A nanobody against pseudoazurin

The target is pseudoazurin from Rhodobacterales, possibly a single domain of it: MAEGTVHEVQMLNKHPDDKKKKNVFMPDIVRAMPGDTIRFVSVDKGHNSVSDKNMMPEGAEGWESKLSKDFEVTLTVEGTYGYYCTPHRSLGMVGLILVGDPSSNYEACKAAKQKGKAKKVYKDIFERADAMLAAEG

The starting nanobody, numbered sequentially like the target, is: QVQLVESGGGLVQAGGSLRLSCVVSGSISSRYFMGWYRQAPGKQRELVAAITSDGETVYVDSVKGRFTISKDNAKKTVYLQMNSLKPEDTADYFCNLVDLRNGDIDVWGQGTQVTVSS

All structures and effects on binding described here are computed, and none has been measured.

Variant 1. The starting design is the first reference, and it takes F33Y in CDR1 with D54N and E56P in CDR2. F33 rests against the target's L67, T86 and P87, while D54 grazes target K66 and E56 grazes K66 and L67. With these substitutions, predicted binding weakens sharply. The model cannot place the nanobody reliably. Losing acids near a lysine, or forcing proline into CDR2, could be costly, but the substitutions cannot be separated.

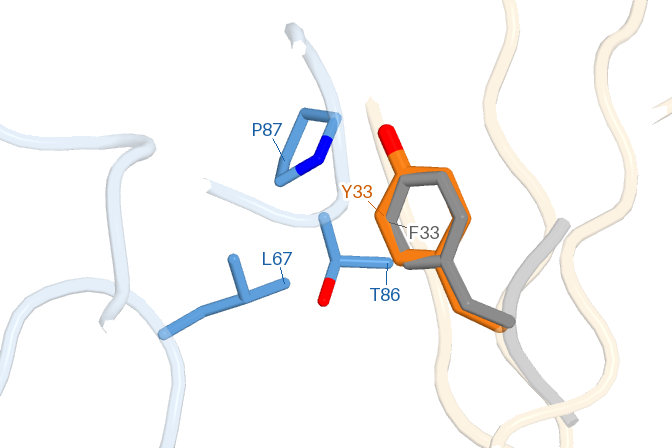
F33Y beside target L67, T86 and P87, with the old side chain gray, the new one orange and target residues blue. Here and below, any dashes link polar atoms that lie close in one sampled model; only those that persist from model to model count as bonds in the text.

Variant 2. G103L and D104S alter CDR3, where the G103 backbone hydrogen-bonds to target R89 and D104 to target N54. With this pair, computed binding comes out weaker than for the reference. L103 keeps the backbone bond and reaches target Y84, while S104 gives up N54 for a backbone bond to target K115. Removing an acid from this basic neighborhood may outweigh the added packing.

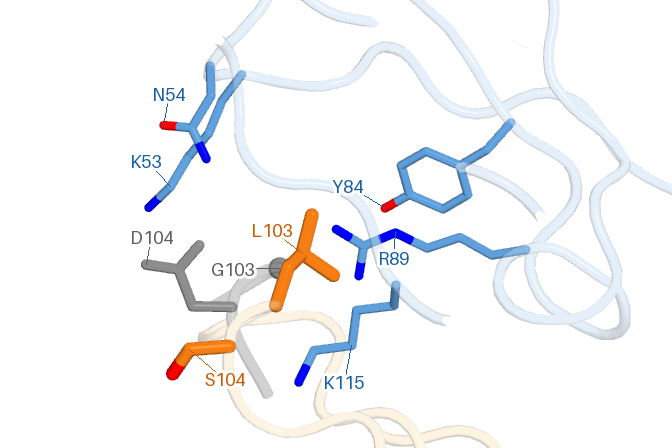
G103L and D104S among target K53, N54, Y84, R89 and K115.

Variant 3. R31N replaces the CDR1 arginine that forms a salt bridge with target E64. Where this substitution is made, the binder's predicted affinity slips. Asparagine only brushes E64, and probably lacks both the reach and the charge to hold it.

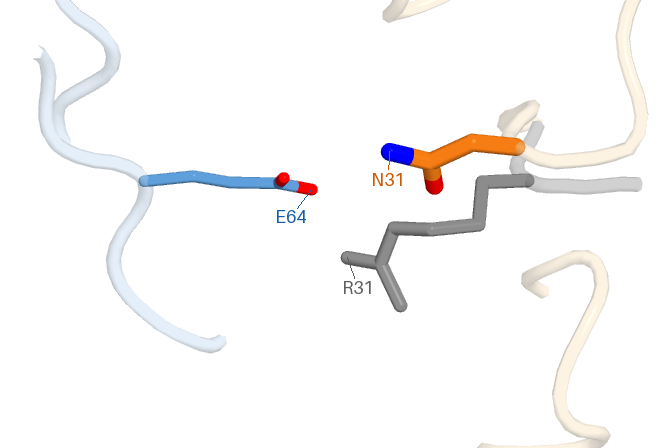
R31N beside target E64.

Variant 4. E56Y and V58N in CDR2 accompany N96R in CDR3. E56 lies at the edge of target K66 and L67, V58 leans on L67, and N96 has no lasting partner. In this variant, modelled recognition of the target is much poorer. No dependable complex emerges, so blame is hard to assign, though a polar amide would be a poor substitute for valine against leucine.

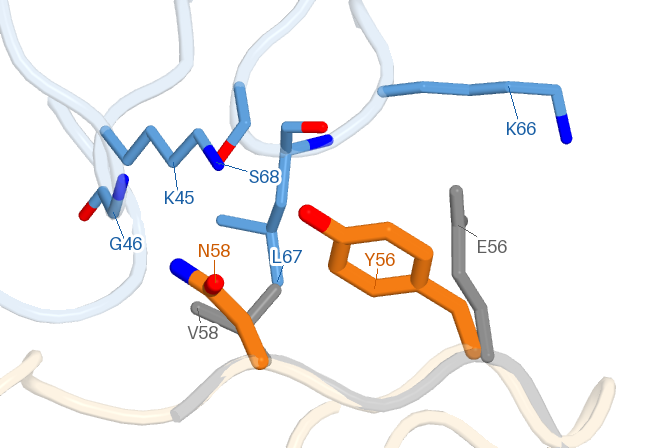
E56Y and V58N, overlaid on the earlier design's pose, near target K45, G46, K66, L67 and S68.

Variant 5. D104H alone replaces the aspartate bonded to target N54. Relative to the reference, it greatly weakens the predicted association. H104 and the binder's D106 both make backbone hydrogen bonds with target K115, but the N54 bond is gone. A bulky, largely neutral ring seems ill suited to a site flanked by lysines and an arginine.

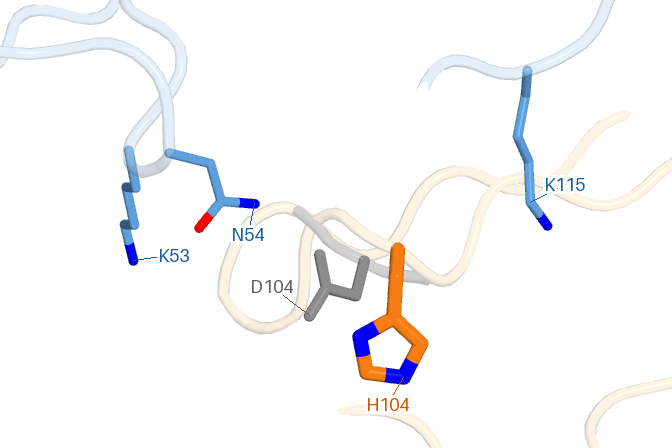
D104H with target K53, N54 and K115.

Variant 6. F33L changes the ring lying over target L67, T86 and P87, and G103S adds a side chain where the backbone bonds to target R89. With both, predicted binding holds roughly steady, and the reference stays. Leucine covers the same patch, suggesting that aromaticity is dispensable there. S103 keeps the backbone bond and adds one to target N54, and the binder's R101 pairs with target E64, all without net gain.

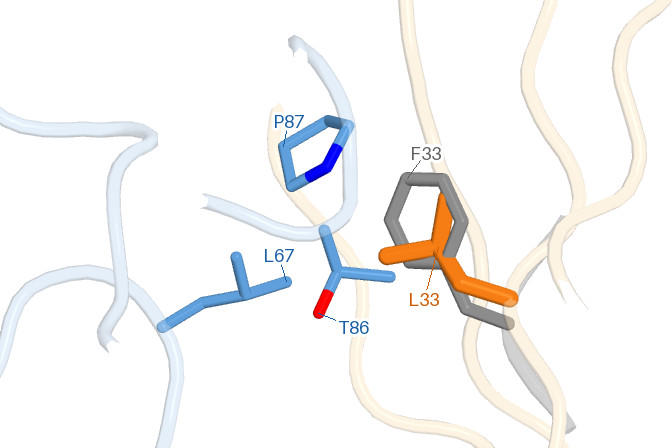
F33L against target L67, T86 and P87.

Variant 7. L100R replaces a CDR3 leucine that sits against target E64. With it, computed binding comes out stronger, and this variant becomes the reference. R100 lies along target V50 and hydrogen-bonds to the backbone of target S51. The binder's D104 gains a salt bridge to R89 and its Q44 a bond to the K20 backbone, while its L47 loses P87 and G103 loses R89. A long cationic side chain plausibly suits the surroundings of E64 better than leucine does.

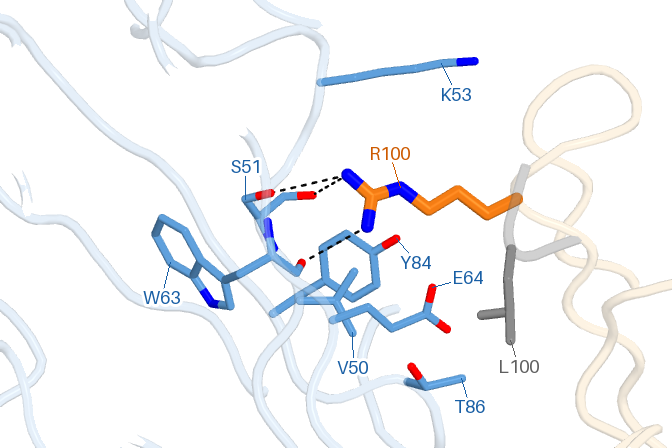
L100R among target V50, S51, K53, W63, E64, Y84 and T86.

Variant 8. D104T removes the aspartate now paired with target R89. Where it is made, predicted affinity falls steeply. Threonine merely skims target K115, and although the binder's L47 regains P87, R100 loses its hold on V50 and S51. The carboxylate may help position the whole loop.

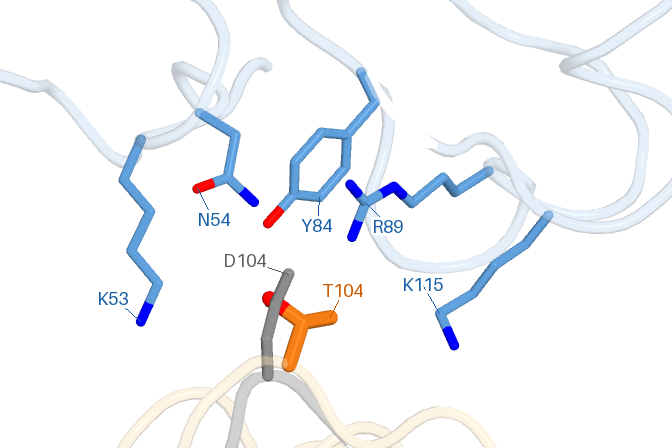
D104T among target K53, N54, Y84, R89 and K115.

Variant 9. F33Y returns, now with E56Q and G103P. In the reference, F33 covers target L67, T86 and P87, E56 forms a salt bridge with target K66, and G103 has no stable contact. In this variant, modelled recognition is better, and all three substitutions are carried forward. Y33 covers the same patch, Q56 lies against L67 and bonds to its backbone, and P103 restores the backbone bond to R89. The binder's Y37 loses its packing with P87, and R100 leaves V50 and S51. Proline may stiffen CDR3 usefully, but no substitution can be credited alone.

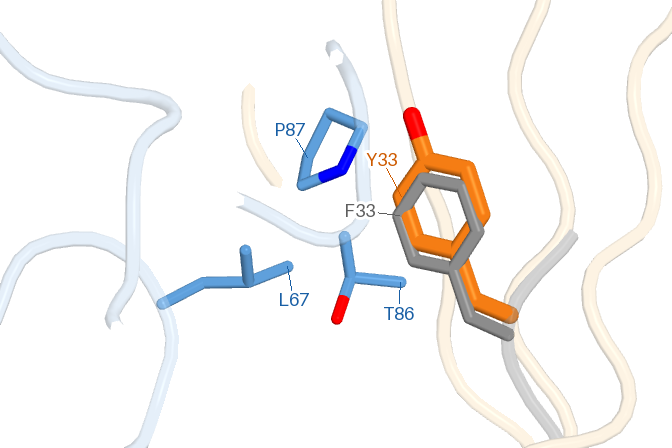
F33Y over target L67, T86 and P87.

Variant 10. S30N in CDR1 and R101A in CDR3 change residues with no persistent target contact, while Q56E replaces the glutamine bonded to the backbone of target L67. Relative to the reference, they leave the predicted association about the same and are not kept. N30 and A101 stay uninvolved, and E56 recovers its salt bridge with K66, apparently a fair exchange for the L67 contacts.

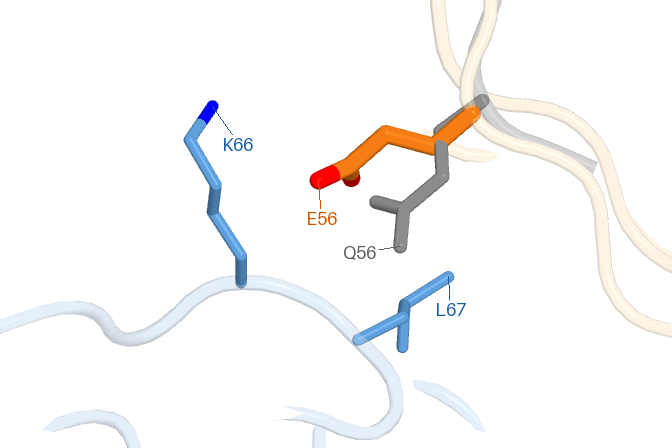
Q56E beside target K66 and L67.

Variant 11. T52I changes a CDR2 threonine in only glancing contact with target L67. With it, predicted binding weakens. Isoleucine does settle against L67, but the binder's Q56 stops doing so. The larger side chain may displace a neighbor instead of filling a gap.

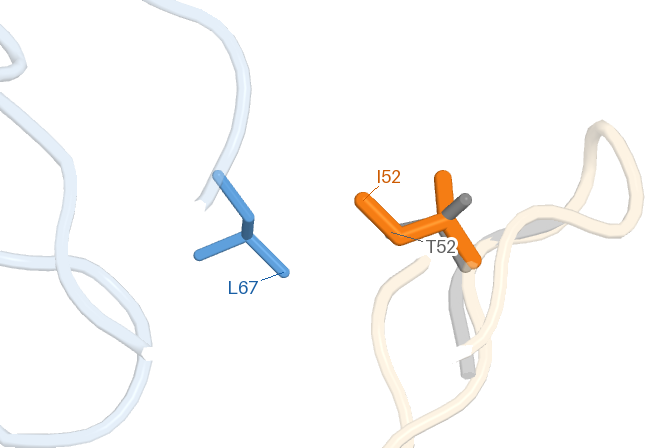
T52I beside target L67.

Variant 12. R100Y replaces the arginine that, in the current reference, forms a salt bridge with target E64. With it, computed binding comes out far weaker. Tyrosine contacts target V50, E64 and T86 and hydrogen-bonds to T86. The binder's D54 and Q56 engage K66 and its Y37 regains P87, while L47 loses H88. These gains apparently cannot replace the charge pair.

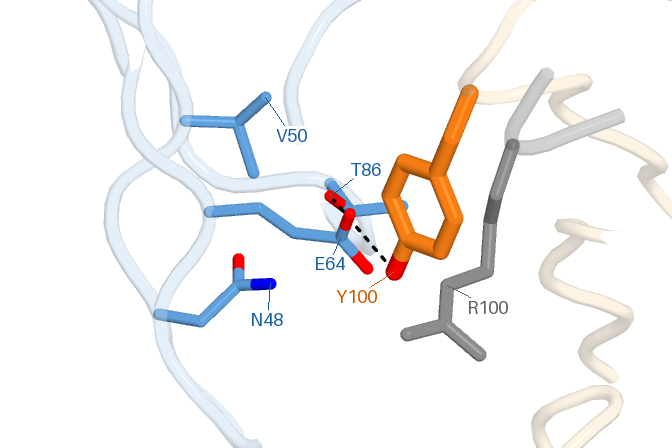
R100Y among target N48, V50, E64 and T86.

Variant 13. T52I and Q56E are combined around target L67, which T52 grazes and Q56 both leans on and hydrogen-bonds to. Where both are made, predicted affinity drops. Neither new residue does more than brush L67, and E56 forms no salt bridge this time. Contacts gained by the binder's Y37 with P87 and R101 with K53 do not compensate. As in variant 11, isoleucine may disturb the fit of CDR2.

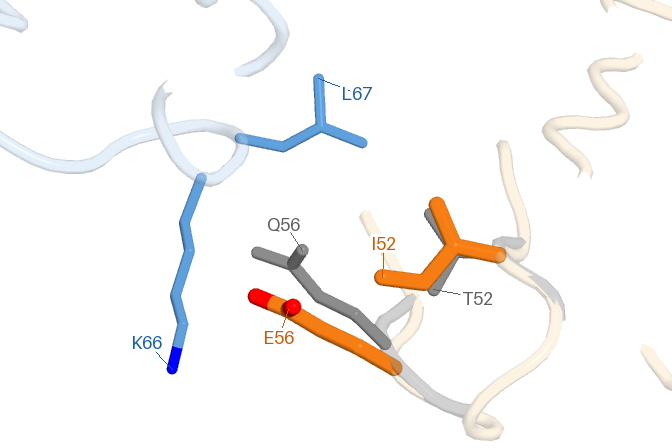
Q56E and T52I near target K66 and L67.

Variant 14. T57I changes a CDR2 residue with no regular target contact, and V98I enlarges a CDR3 residue resting on target T86. In this variant, modelled recognition improves, giving a new reference. I57 still has no partner and I98 stays on T86. The binder's Y37 and L47 close onto P87 and D54 pairs with K66, while Y33 and Q56 lose their packing with L67. A slightly better seating is plausible, though either substitution could be responsible.

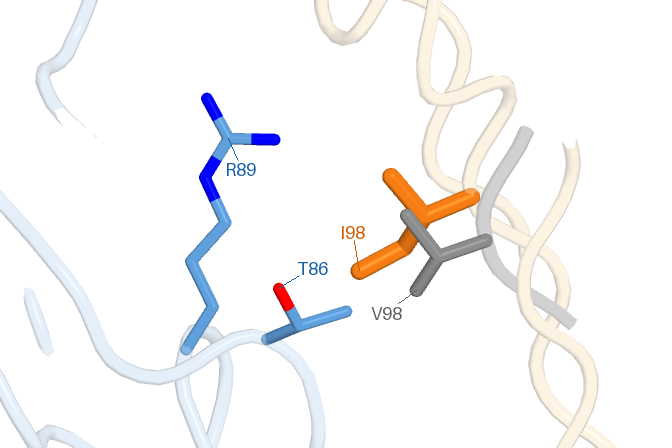
V98I beside target T86 and R89.

Variant 15. V58I, I98M and R100Y change residues that respectively lie against target G46 and L67, rest on T86, and pair with E64. Relative to the reference, they greatly weaken the predicted association. I58 extends to target P87, M98 to Y84 and R89, and Y100 bonds to K53 and T86. However, the salt bridge disappears, as do backbone bonds from the binder's R101, P103 and D104. Given variant 12, losing R100 probably explains much of this.

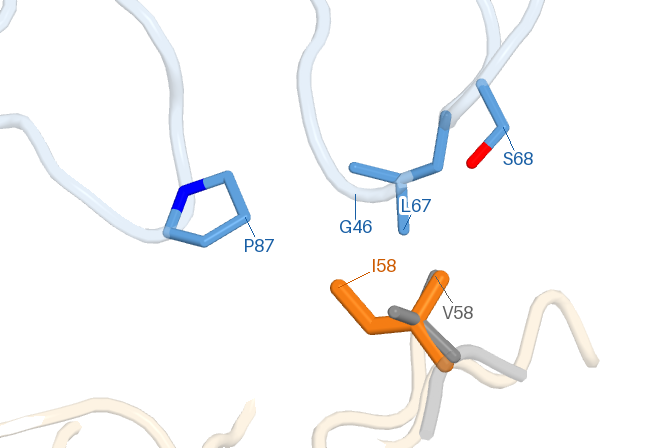
V58I among target G46, L67, S68 and P87.

Variant 16. V58L accompanies D104Q and D106Y in CDR3. V58 touches target G46 and L67, D104 bonds to N54 and K115, and D106 pairs with R89 while lying against K115. With these substitutions, predicted binding weakens severely. The model finds no convincing arrangement for the complex. Stripping both acids from a loop facing basic residues is the likeliest cause, although V58L may contribute.

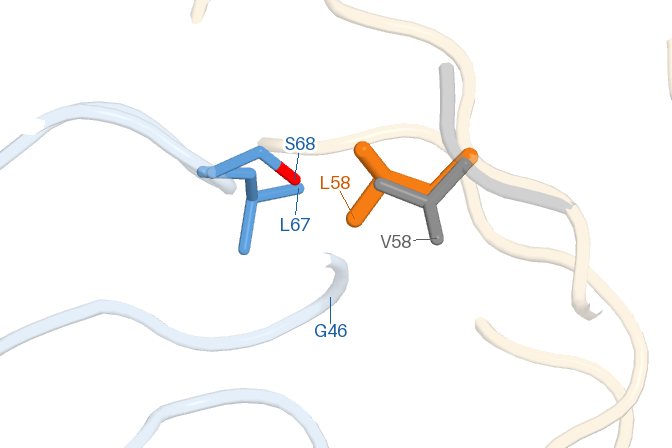
V58L, overlaid on the earlier design's pose, near target G46, L67 and S68.

Variant 17. D106H alone changes the aspartate that meets target R89 and K115. With it, computed binding comes out much weaker than for the reference. Histidine stays against K115 but loses the R89 salt bridge. The binder's R101 and P103 also lose their backbone bonds and D54 lets go of K66, suggesting that this charge pair steadies more than its immediate surroundings.

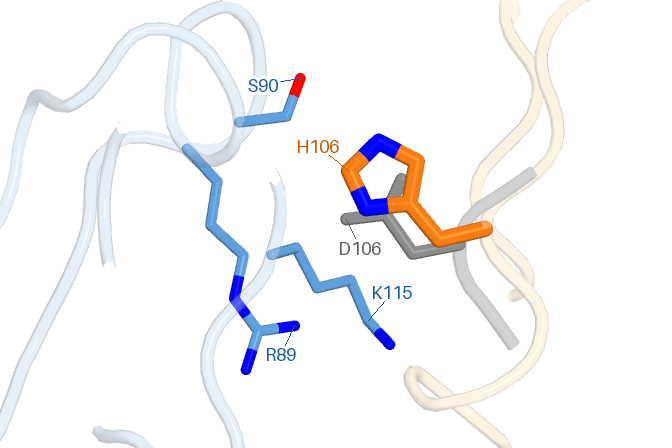
D106H with target R89, S90 and K115.

Variant 18. I98V, R100F and D104N all fall in CDR3, where I98 rests on target T86, R100 pairs with E64, and D104 bonds to N54 and K115. Where they are made, predicted affinity drops steeply. V98 keeps T86, F100 lies against E64 and T86 without a charge to offer, and N104 retains only the backbone bond to K115. The binder's P103 loses its R89 bond and W108 its packing with S90. Earlier single substitutions make both lost charges likely contributors.

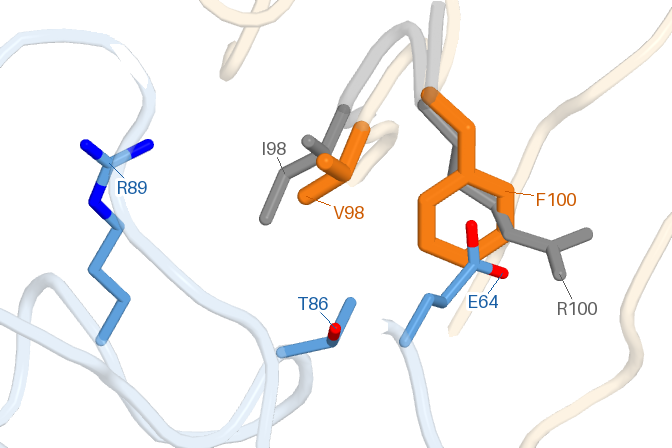
R100F and I98V near target E64, T86 and R89.

The best design is variant 14, carrying F33Y, E56Q, T57I, V98I, L100R and G103P. It is predicted to bind far better than the start, with a confidently modelled interface: QVQLVESGGGLVQAGGSLRLSCVVSGSISSRYYMGWYRQAPGKQRELVAAITSDGQIVYVDSVKGRFTISKDNAKKTVYLQMNSLKPEDTADYFCNLIDRRNPDIDVWGQGTQVTVSS

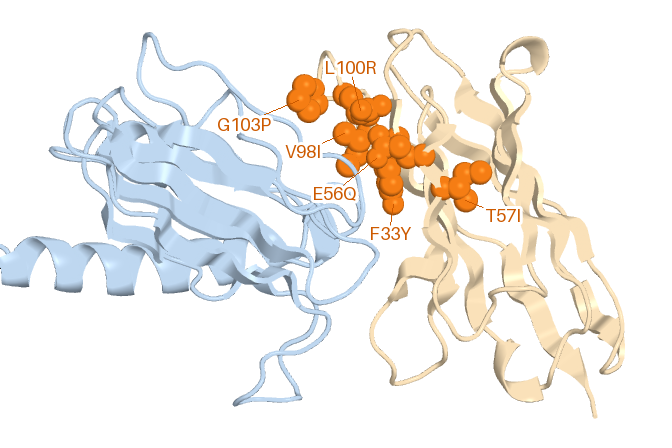
The final complex, with the target pale blue, the binder pale orange and side chains that differ from the start as orange spheres.

The predictions favor matched charges around a compact hydrophobic contact. On the binder, arginines at 31 and 100 face target E64, while aspartates at 104 and 106 serve the region of target N54, R89 and K115. Every variant that replaces one of these fares worse, even when it adds packing. The binder's D54 supplies a further charge pair with target K66.

The target's G46, L67, T86 and P87 appear to want nonpolar cover, provided by the binder's Y33, V58 and I98 together with framework Y37 and L47. Framework W108 holds target S90, though neither it nor Y37 or L47 is varied. Position 33 seems to accept an aromatic or leucine, 56 glutamine or glutamate, and 103 proline, whose backbone bonds to R89. The changes to avoid are an aromatic in place of R100, loss of R31 or either of those CDR3 aspartates, and isoleucine at 52.